# A Minibinder Against a Nitrospiraceae GGDEF Domain-Containing Protein

A tyrosine projects from a helix of the target, a GGDEF domain-containing protein from Nitrospiraceae. It shares the binding site with a cluster of basic side chains, the N-terminal segment and an acidic loop.

Target sequence: MYHEEAFRYLLASEAKRSVRSGYSFKVLLIYSIDKQGLIVHMDRDVVDTVVEALLRAVRETDYIGWYRQGHIVGAVLTVLGQDSEVEVSARIQQRLMDMIRTEVSAEKNSHLQVRICQQHELEGIE

Starting minibinder, 65 residues: SAEEQERIIREIRENMERKIRKAGSKAPAVRAAFRGRIGFQLETARQNGAPERIIRELEDLLREA

Modelled complex:
Amino acid sequence: MYHEEAFRYLLASEAKRSVRSGYSFKVLLIYSIDKQGLIVHMDRDVVDTVVEALLRAVRETDYIGWYRQGHIVGAVLTVLGQDSEVEVSARIQQRLMDMIRTEVSAEKNSHLQVRICQQHELEGIE
Amino acid sequence: SAEEQERIIREIRENMERKIRKAGSKAPAVRAAFRGRIGFQLETARQNGAPERIIRELEDLLREA
């Protein structure tokens, strides 16, 4: 799992390469929210569970790290076929939610958010 | 900063080594993915006039992939 500075570097590099090569990729973001919907620091046990689930759900060629250190776990989903990008994204999201649901307490699970973002959606966030 | 870039390259190397070691029959695909990424990073670093030390580290990393 990459620290924030390395993950952000790799993400920026992937974005530039994808434009040059004409392919697209997706970014999976996982974070906890409070009752007001604000993103909060993830507990260590939740982080460990989320990372373990990600490692089982993504390809060996994908990479994971901190999009925001201690708050937002990210994964860059690379090597997606054009015809299967939607199906692959939905399958990964469902598989991840199933793993998390099994391994994280129901209370903590209800506060976890899983988002799959297109490249252009991240540019608006930055 | 060159110090930040060295930390990033070191982290990429460690992750690459771990993934290749665990890849089994998928090692060629993992290596190919890293070569593509590192090659692009190296090209970008050269174009941006990065310090020679950073260029050498990326070249070494590419050779290891």
């Amino acid at each position: 799992m990459y620290h924030e500075e390395a993950f952000r570097y790799l993400l920026a590099s992937e974005a530039k390469r994808s434009v040059r090569s004409g392919y697209s990729f997706k970014v999976l973001l996982i974070y906890s929210i409070d009752k007001q919907g604000l993103i909060v620091h993830m507990d260590r046990d939740v982080v460990d569970t989320v990372v373990e689930a990600l490692l089982r759900a993504v390809r060996e060629t994908d990479y994971i790290g901190w999009y925001r250190q201690g708050h937002i776990v990210g994964a860059v989903l690379t090597v997606l076929g054009q015809d299967s990008e939607v199906e692959v994204s939905a399958r990964i999201q469902q598989r991840l939610m199933d793993m998390i649901r099994t391994e994280v307490s129901a209370e903590k699970n209800s506060h976890l958010q899983v988002r799959i973002c297109q490249q252009h959606e991240l540019e608006g966030i930055e | 900063s060159a110090e930040e870039q060295e930390r990033i390259i070191r982290e990429i190397r460690e992750n690459m080594e771990r993934k290749i070691r665990k890849a089994g029959s998928k090692a060629p695909a993992v290596r190919a993915a890293f070569r593509g990424r590192i090659g692009f990073q190296l090209e970008t670093a050269r174009q941006n006039g990065a310090p020679e030390r950073i260029i050498r580290e990326l070249e070494d990393l590419l050779r290891e992939a």

All structures and outcomes described here came from computation, and none was measured experimentally. Each round mutated the best design so far, called the parent. Residues belong to the binder unless marked as the target's.

## Round 1: Lys26Arg and Ala33Lys

Lys26, in a loop, formed a salt bridge with target Glu60, and Ala33, in helix 2, rested against target Thr61. The predicted interaction suffered severely, and no reliable binding mode emerged. A long lysine may have fitted poorly where alanine sat, although the two effects could not be separated.

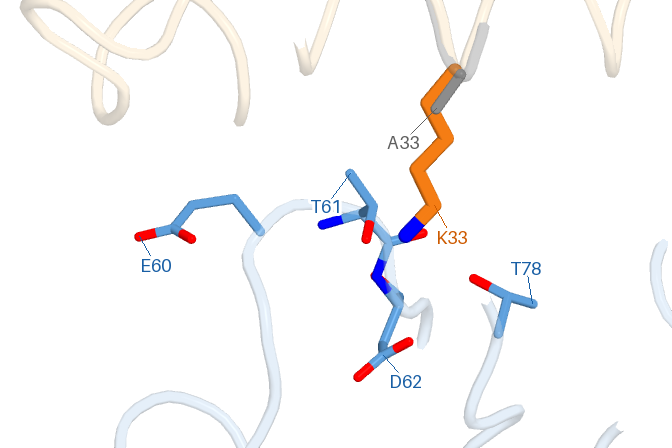
Ala33Lys is overlaid on the parent's pose, with the old side chain gray, the new one orange, and target Glu60, Thr61, Asp62 and Thr78 blue. Only one of the repeated predictions is pictured each time, with dashes for its possible hydrogen bonds; a bond that most other predictions lack is treated as absent in the text.

## Round 2: Lys26Arg and Phe34Tyr

The lysine paired with target Glu60 was replaced again, along with Phe34 of helix 2, which grazed target Tyr2. Modelled binding fell far short of the parent's. The variant could not be placed with confidence, so no contacts explained the loss.

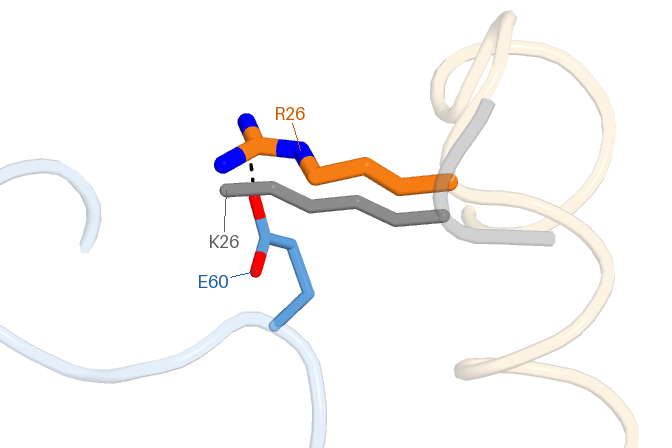
Lys26Arg is shown with target Glu60.

## Round 3: Asn15His and Lys26Arg

The same loop mutation accompanied a change at Asn15, which lay against target Tyr2 from helix 1. Introducing the pair increased predicted affinity, and this variant became the parent.

His15 contacted target Met1 and Tyr2 and hydrogen-bonded to the former's backbone. Arg26 kept the salt bridge to target Glu60 and added packing there. Either could have helped, and the tolerance of arginine cast suspicion on its earlier partners.

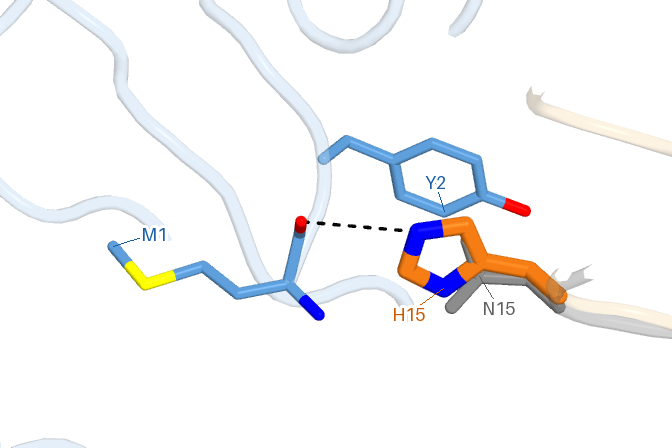
Asn15His is shown with target Met1 and Tyr2.

## Round 4: Glu11Asn and Glu43Phe

Glu11, in helix 1, nestled among target Tyr2, His3 and Ala6, hydrogen-bonding to the histidine's backbone and side chain. Glu43, in helix 2, formed a salt bridge with target Arg20. The mutant was expected to bind far less avidly than the parent and had no dependable pose. Asparagine may have been too short to preserve the bonds to target His3.

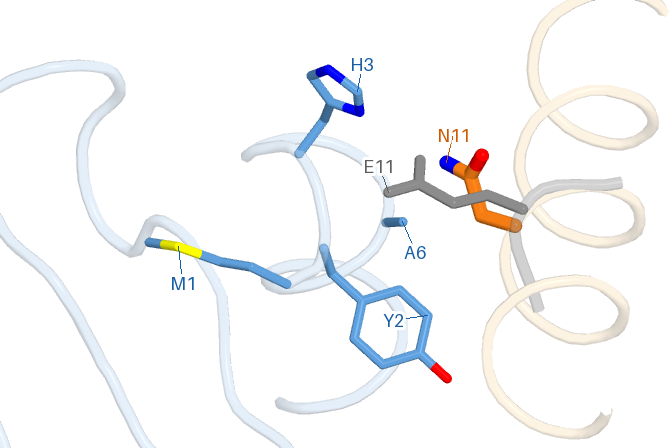
Glu11Asn is overlaid on the parent's pose near target Tyr2, His3 and Ala6.

## Round 5: Arg37Glu and Glu43Met

Arg37, in helix 2, hydrogen-bonded to the backbone of target Thr61 and leaned on target Tyr63, close to the like-charged target Arg17. Glu43 paired with target Arg20. In the variant, the computed interaction was greatly weakened, and its geometry was uncertain. Any relief of repulsion apparently failed to offset the contacts given up.

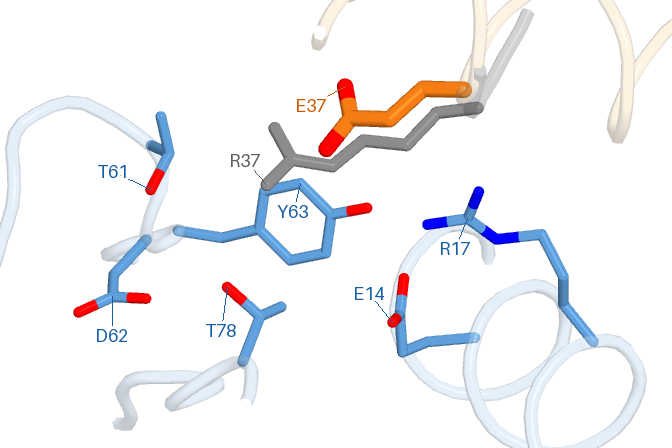
Arg37Glu is overlaid on the parent's pose near target Arg17, Thr61 and Tyr63.

## Round 6: Ile8Lys and Val30Asn

Ile8, in helix 1, packed against target Glu5, Ala6 and Tyr9, while Val30, in helix 2, brushed target Glu60. The predicted verdict was much worse binding, with no credible arrangement of the complex. Partly burying a charge in place of isoleucine was a plausible cause.

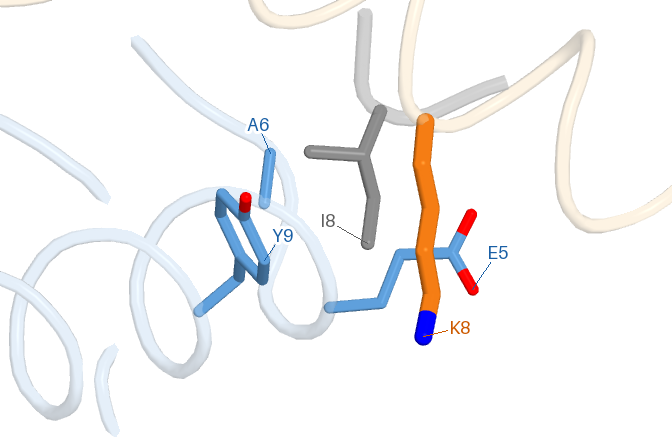
Ile8Lys is overlaid on the parent's pose near target Glu5, Ala6 and Tyr9.

## Round 7: Phe40Asp and Glu43Leu

Phe40, in helix 2, lay across target Lys16, Arg17 and Arg20, the last also paired with Glu43. The modelled interaction suffered heavily.

Asp40 touched target Arg17 and formed salt bridges with both arginines, whereas Leu43 made no lasting contact. Basic side chains also offer broad surfaces for packing, and an aromatic ring may have suited these better than a small countercharge did.

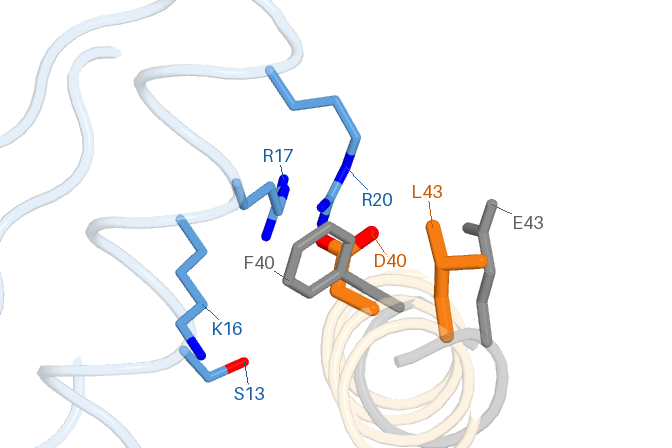
Phe40Asp and Glu43Leu are shown with target Lys16, Arg17 and Arg20.

## Round 8: Glu11Leu and Ile12Met

Glu11 hydrogen-bonded to target His3, and neighbouring Ile12 sat against target Tyr9 and Leu10. In predicted binding, the variant badly underperformed the parent, and it found no convincing pose. Leucine's side chain cannot form hydrogen bonds, which probably mattered, though the flexible methionine may have contributed.

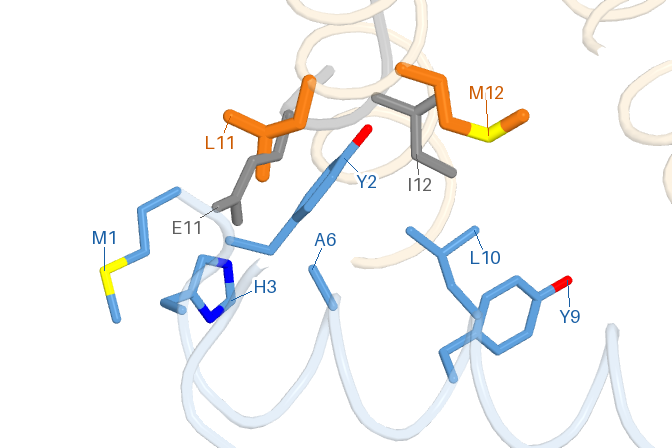
Glu11Leu and Ile12Met are shown with target Tyr2, His3, Tyr9 and Leu10.

## Round 9: His15Ile and Arg37Ser

His15 engaged target Met1 and Tyr2, and Arg37 reached target Thr61 and Tyr63. Introducing these mutations sharply decreased computed affinity and left the binding mode unresolved. Serine was perhaps too short to reach the target's loop.

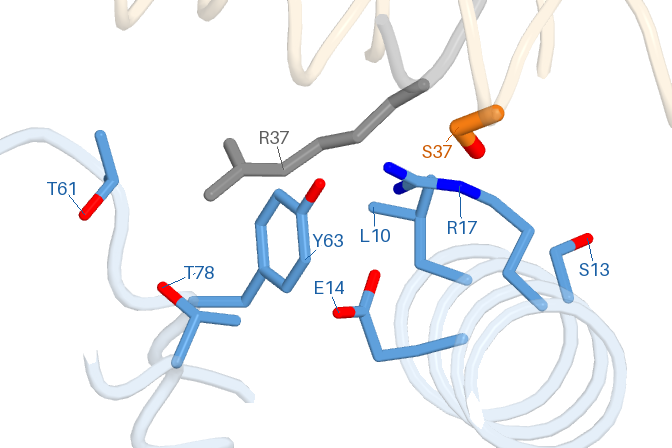
Arg37Ser is shown with target Arg17, Thr61 and Tyr63.

## Round 10: Phe34Tyr and Glu43Arg

Phe34 skimmed target Tyr2, and Glu43 paired with target Arg20. The mutant was expected to bind much less avidly than the parent.

Tyr34 still only skimmed that tyrosine, Arg43 found no stable partner, and His15 lost its hydrogen bond to target Met1. Repulsion from target Arg20 was one possible cause, but Phe34Tyr had now featured in two large losses.

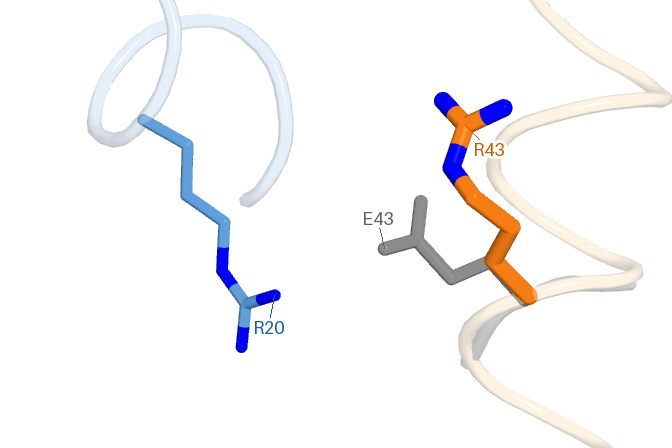
Glu43Arg is shown with target Arg20.

## Round 11: Glu4Gln and Gln41Met

Glu4, in helix 1, sat near the like-charged target Glu5, and Gln41, in helix 2, contacted target Tyr9. In the variant, the predicted interaction was strengthened, and both mutations were carried forward.

Gln4 lightly touched target Glu5. Met41 maintained packing against target Tyr9, although Ile12 lost contact with that ring. The gain may have reflected reduced repulsion, a more hydrophobic neighbour for the tyrosine, or both.

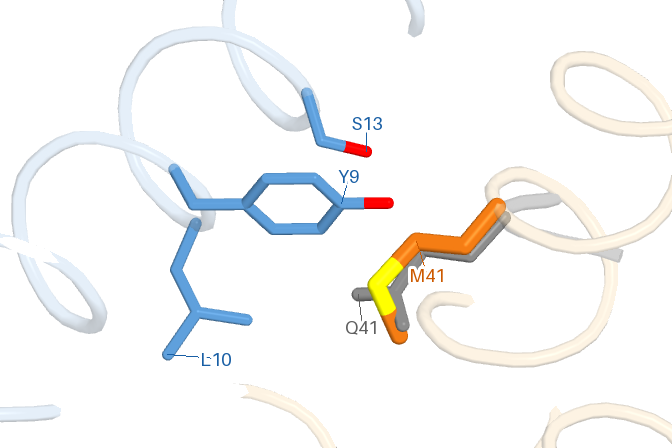
Gln41Met is shown with target Tyr9, Leu10 and Ser13.

## Round 12: Gln4Arg and Ala33Lys

Gln4 made glancing contact with target Glu5, and Ala33 rested on target Thr61. The computed interaction suffered.

Arg4 gained a salt bridge to target Glu5 and Lys33 still met target Thr61, so the contacts did not explain the decline. A second loss involving Ala33Lys suggested that bulk or charge was unwelcome there.

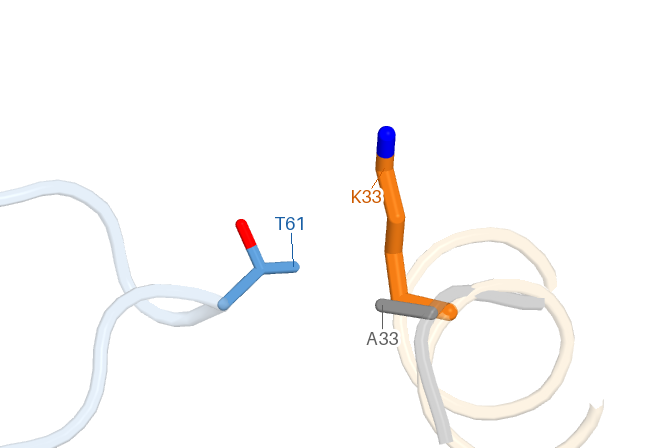
Ala33Lys is shown with target Thr61.

## Round 13: Arg7His and Glu11Ile

Arg7, in helix 1, formed a salt bridge with target Glu5, while Glu11 held target His3. Modelled binding fell far below the parent's, with no trustworthy pose. Both polar links were probably compromised, since histidine is mostly uncharged and isoleucine is nonpolar.

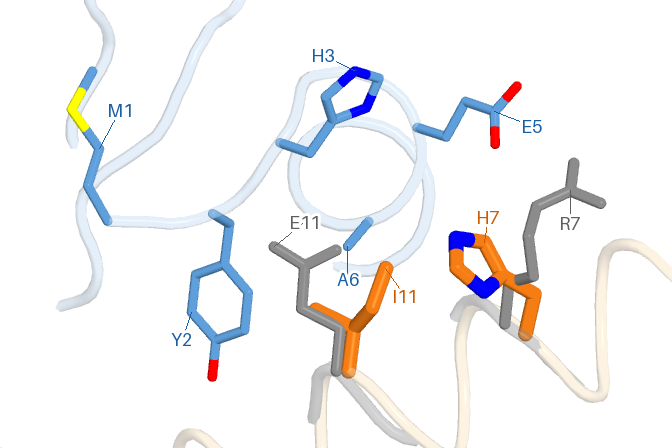
Arg7His and Glu11Ile are shown with target Tyr2, His3, Glu5 and Ala6.

## Round 14: Glu6Ala and Met41Leu

Glu6, in helix 1, had no persistent contact with the target, and Met41 adjoined target Tyr9. Introducing the pair left predicted affinity essentially unchanged, and the parent was retained. Ala6 remained uninvolved and Leu41 kept the tyrosine contact, suggesting that either hydrophobic residue could serve at position 41.

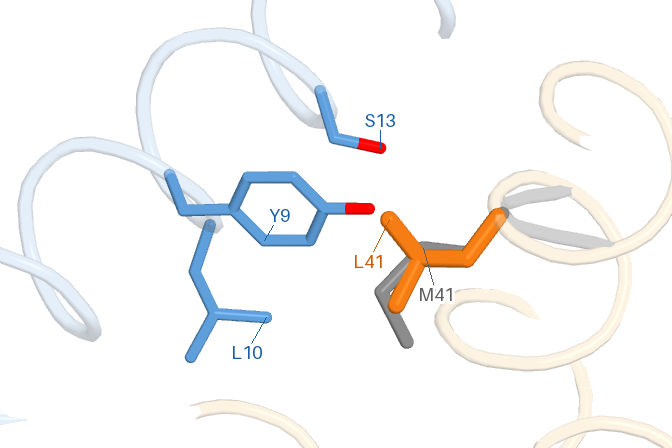
Met41Leu is shown with target Tyr9, Leu10 and Ser13.

## Round 15: Gln4His and Arg37Gln

Gln4 grazed target Glu5, and Arg37 engaged target Thr61 and Tyr63 near target Arg17. The mutant was expected to bind less avidly than the parent.

His4 packed against target Glu5 and hydrogen-bonded to it. Gln37 bonded to target Ser13 in place of the arginine's partners, and losing the link to the loop may have outweighed these additions.

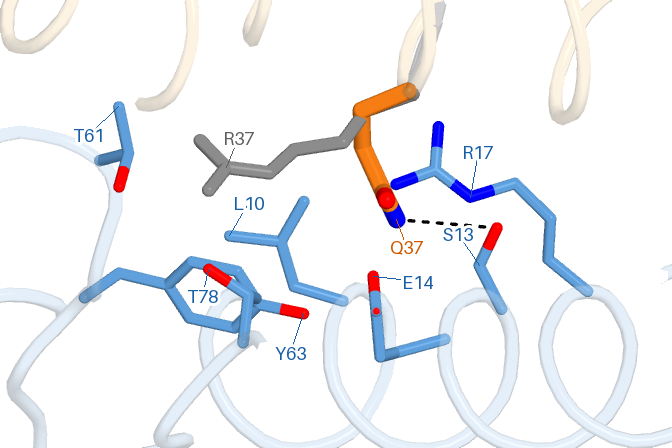
Arg37Gln is shown with target Ser13, Arg17, Thr61 and Tyr63.

## Round 16: Glu11Ala and Phe40Ile

Glu11 bonded to target His3, and Phe40 covered the target's basic cluster. In the variant, the modelled interaction was drastically weakened, and no clear placement emerged. Losing the carboxylate, the flat ring or both was the likely cause.

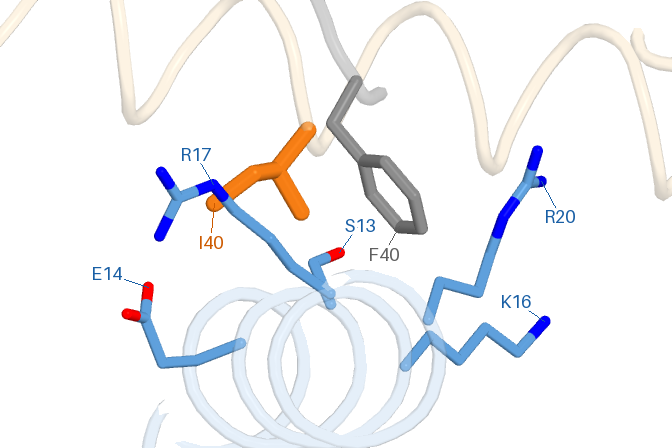
Phe40Ile is shown with target Lys16, Arg17 and Arg20.

## Round 17: Val30Thr and Arg37Gln

Val30 just reached target Glu60, while Arg37 held target Thr61 and Tyr63 beside target Arg17. The predicted verdict was better binding, and the variant became the parent.

Thr30 brushed target Glu60 and Thr61. This time Gln37 kept the backbone bond to target Thr61 and the packing against target Tyr63, adding a hydrogen bond to the latter. Elsewhere, Gln4 bonded to target Glu5, Ile9 met target Tyr9, and Ile12 met target Tyr2. Glutamine plausibly held the loop without repelling target Arg17, but round 15 indicated that any benefit depended on the accompanying mutation.

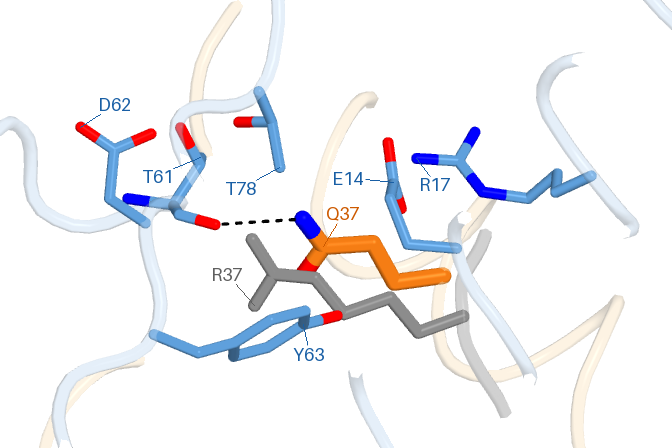
Arg37Gln is shown with target Arg17, Thr61, Asp62 and Tyr63.

## Round 18: Ile8His and Glu43Asp

Ile8 fitted against target Glu5, Ala6 and Tyr9, and Glu43 paired with target Arg20. The predicted interaction suffered greatly.

His8 lost the tyrosine contact, Asp43 had no consistent partner, and Gln4 and Arg7 lost their polar links to target Glu5. Histidine may have unseated this stretch of helix 1.

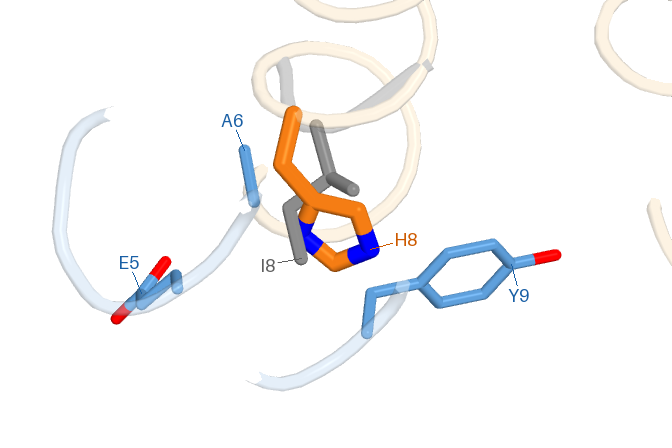
Ile8His is shown with target Glu5, Ala6 and Tyr9.

## Round 19: His15Val and Glu43Gln

In this parent, His15 contacted only target Tyr2, and Glu43 still paired with target Arg20. The variant's computed binding paralleled that of the parent, which was kept.

Val15 preserved the tyrosine contact, Gln43 made no steady contact, and Met16 newly met target Tyr63. Neither the imidazole nor the salt bridge appeared indispensable, though the added packing may have compensated.

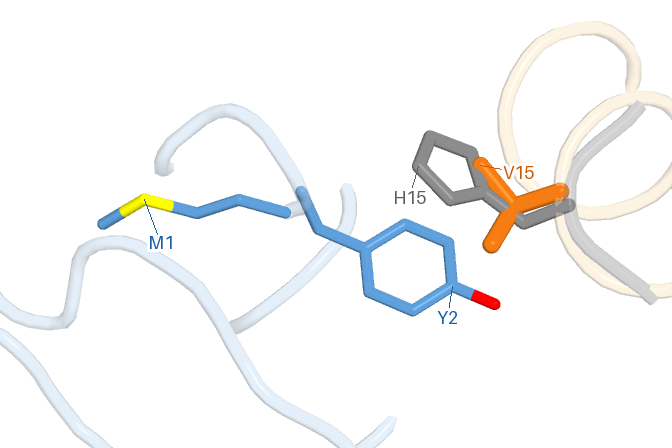
His15Val is shown with target Met1 and Tyr2.

## What the target wants from a binder

The best design arose in round 17 and was predicted to bind far better than the start. It carried Glu4Gln, Asn15His, Lys26Arg, Val30Thr, Arg37Gln and Gln41Met.

Final sequence: SAEQQERIIREIREHMERKIRKAGSRAPATRAAFRGQIGFMLETARQNGAPERIIRELEDLLREA

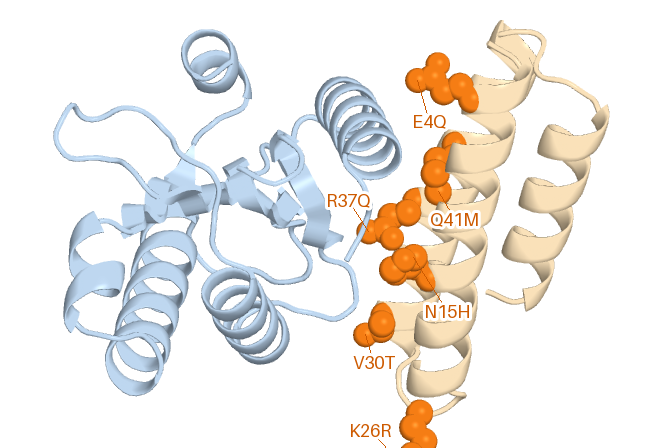
The final complex is shown with the target pale blue, the binder pale orange, and side chains that differ from the start as orange spheres.

The predictions favored hydrophobic cover for target Tyr9 and Leu10, supplied by Ile8, Ile9, Ile12 and methionine or leucine at position 41. They also favored aromatic Phe40 across the basic cluster, histidine or valine at position 15 against target Tyr2, and small Ala33 beside target Thr61.

Polar contacts surrounded this packing. Glu11 held target His3, and every variant lacking it fared far worse, though each carried a second mutation. Neutral Gln4 and positive Arg7 suited target Glu5. Lys19, never varied, bonded to the backbone of target Glu60 and Asp62, while position 37 called for a long hydrogen-bond donor able to reach target Thr61. Glu43 paired with target Arg20, although glutamine was tolerated in one pairing.

The predictions argued against lysine or histidine at position 8, lysine at 33, tyrosine at 34, serine or glutamate at 37, and aspartate or isoleucine at 40, although none was tested alone. New salt bridges did not guarantee stronger predicted binding, and the favored designs kept both their hydrophobic core contacts and their hydrogen bonds to target His3 and Thr61.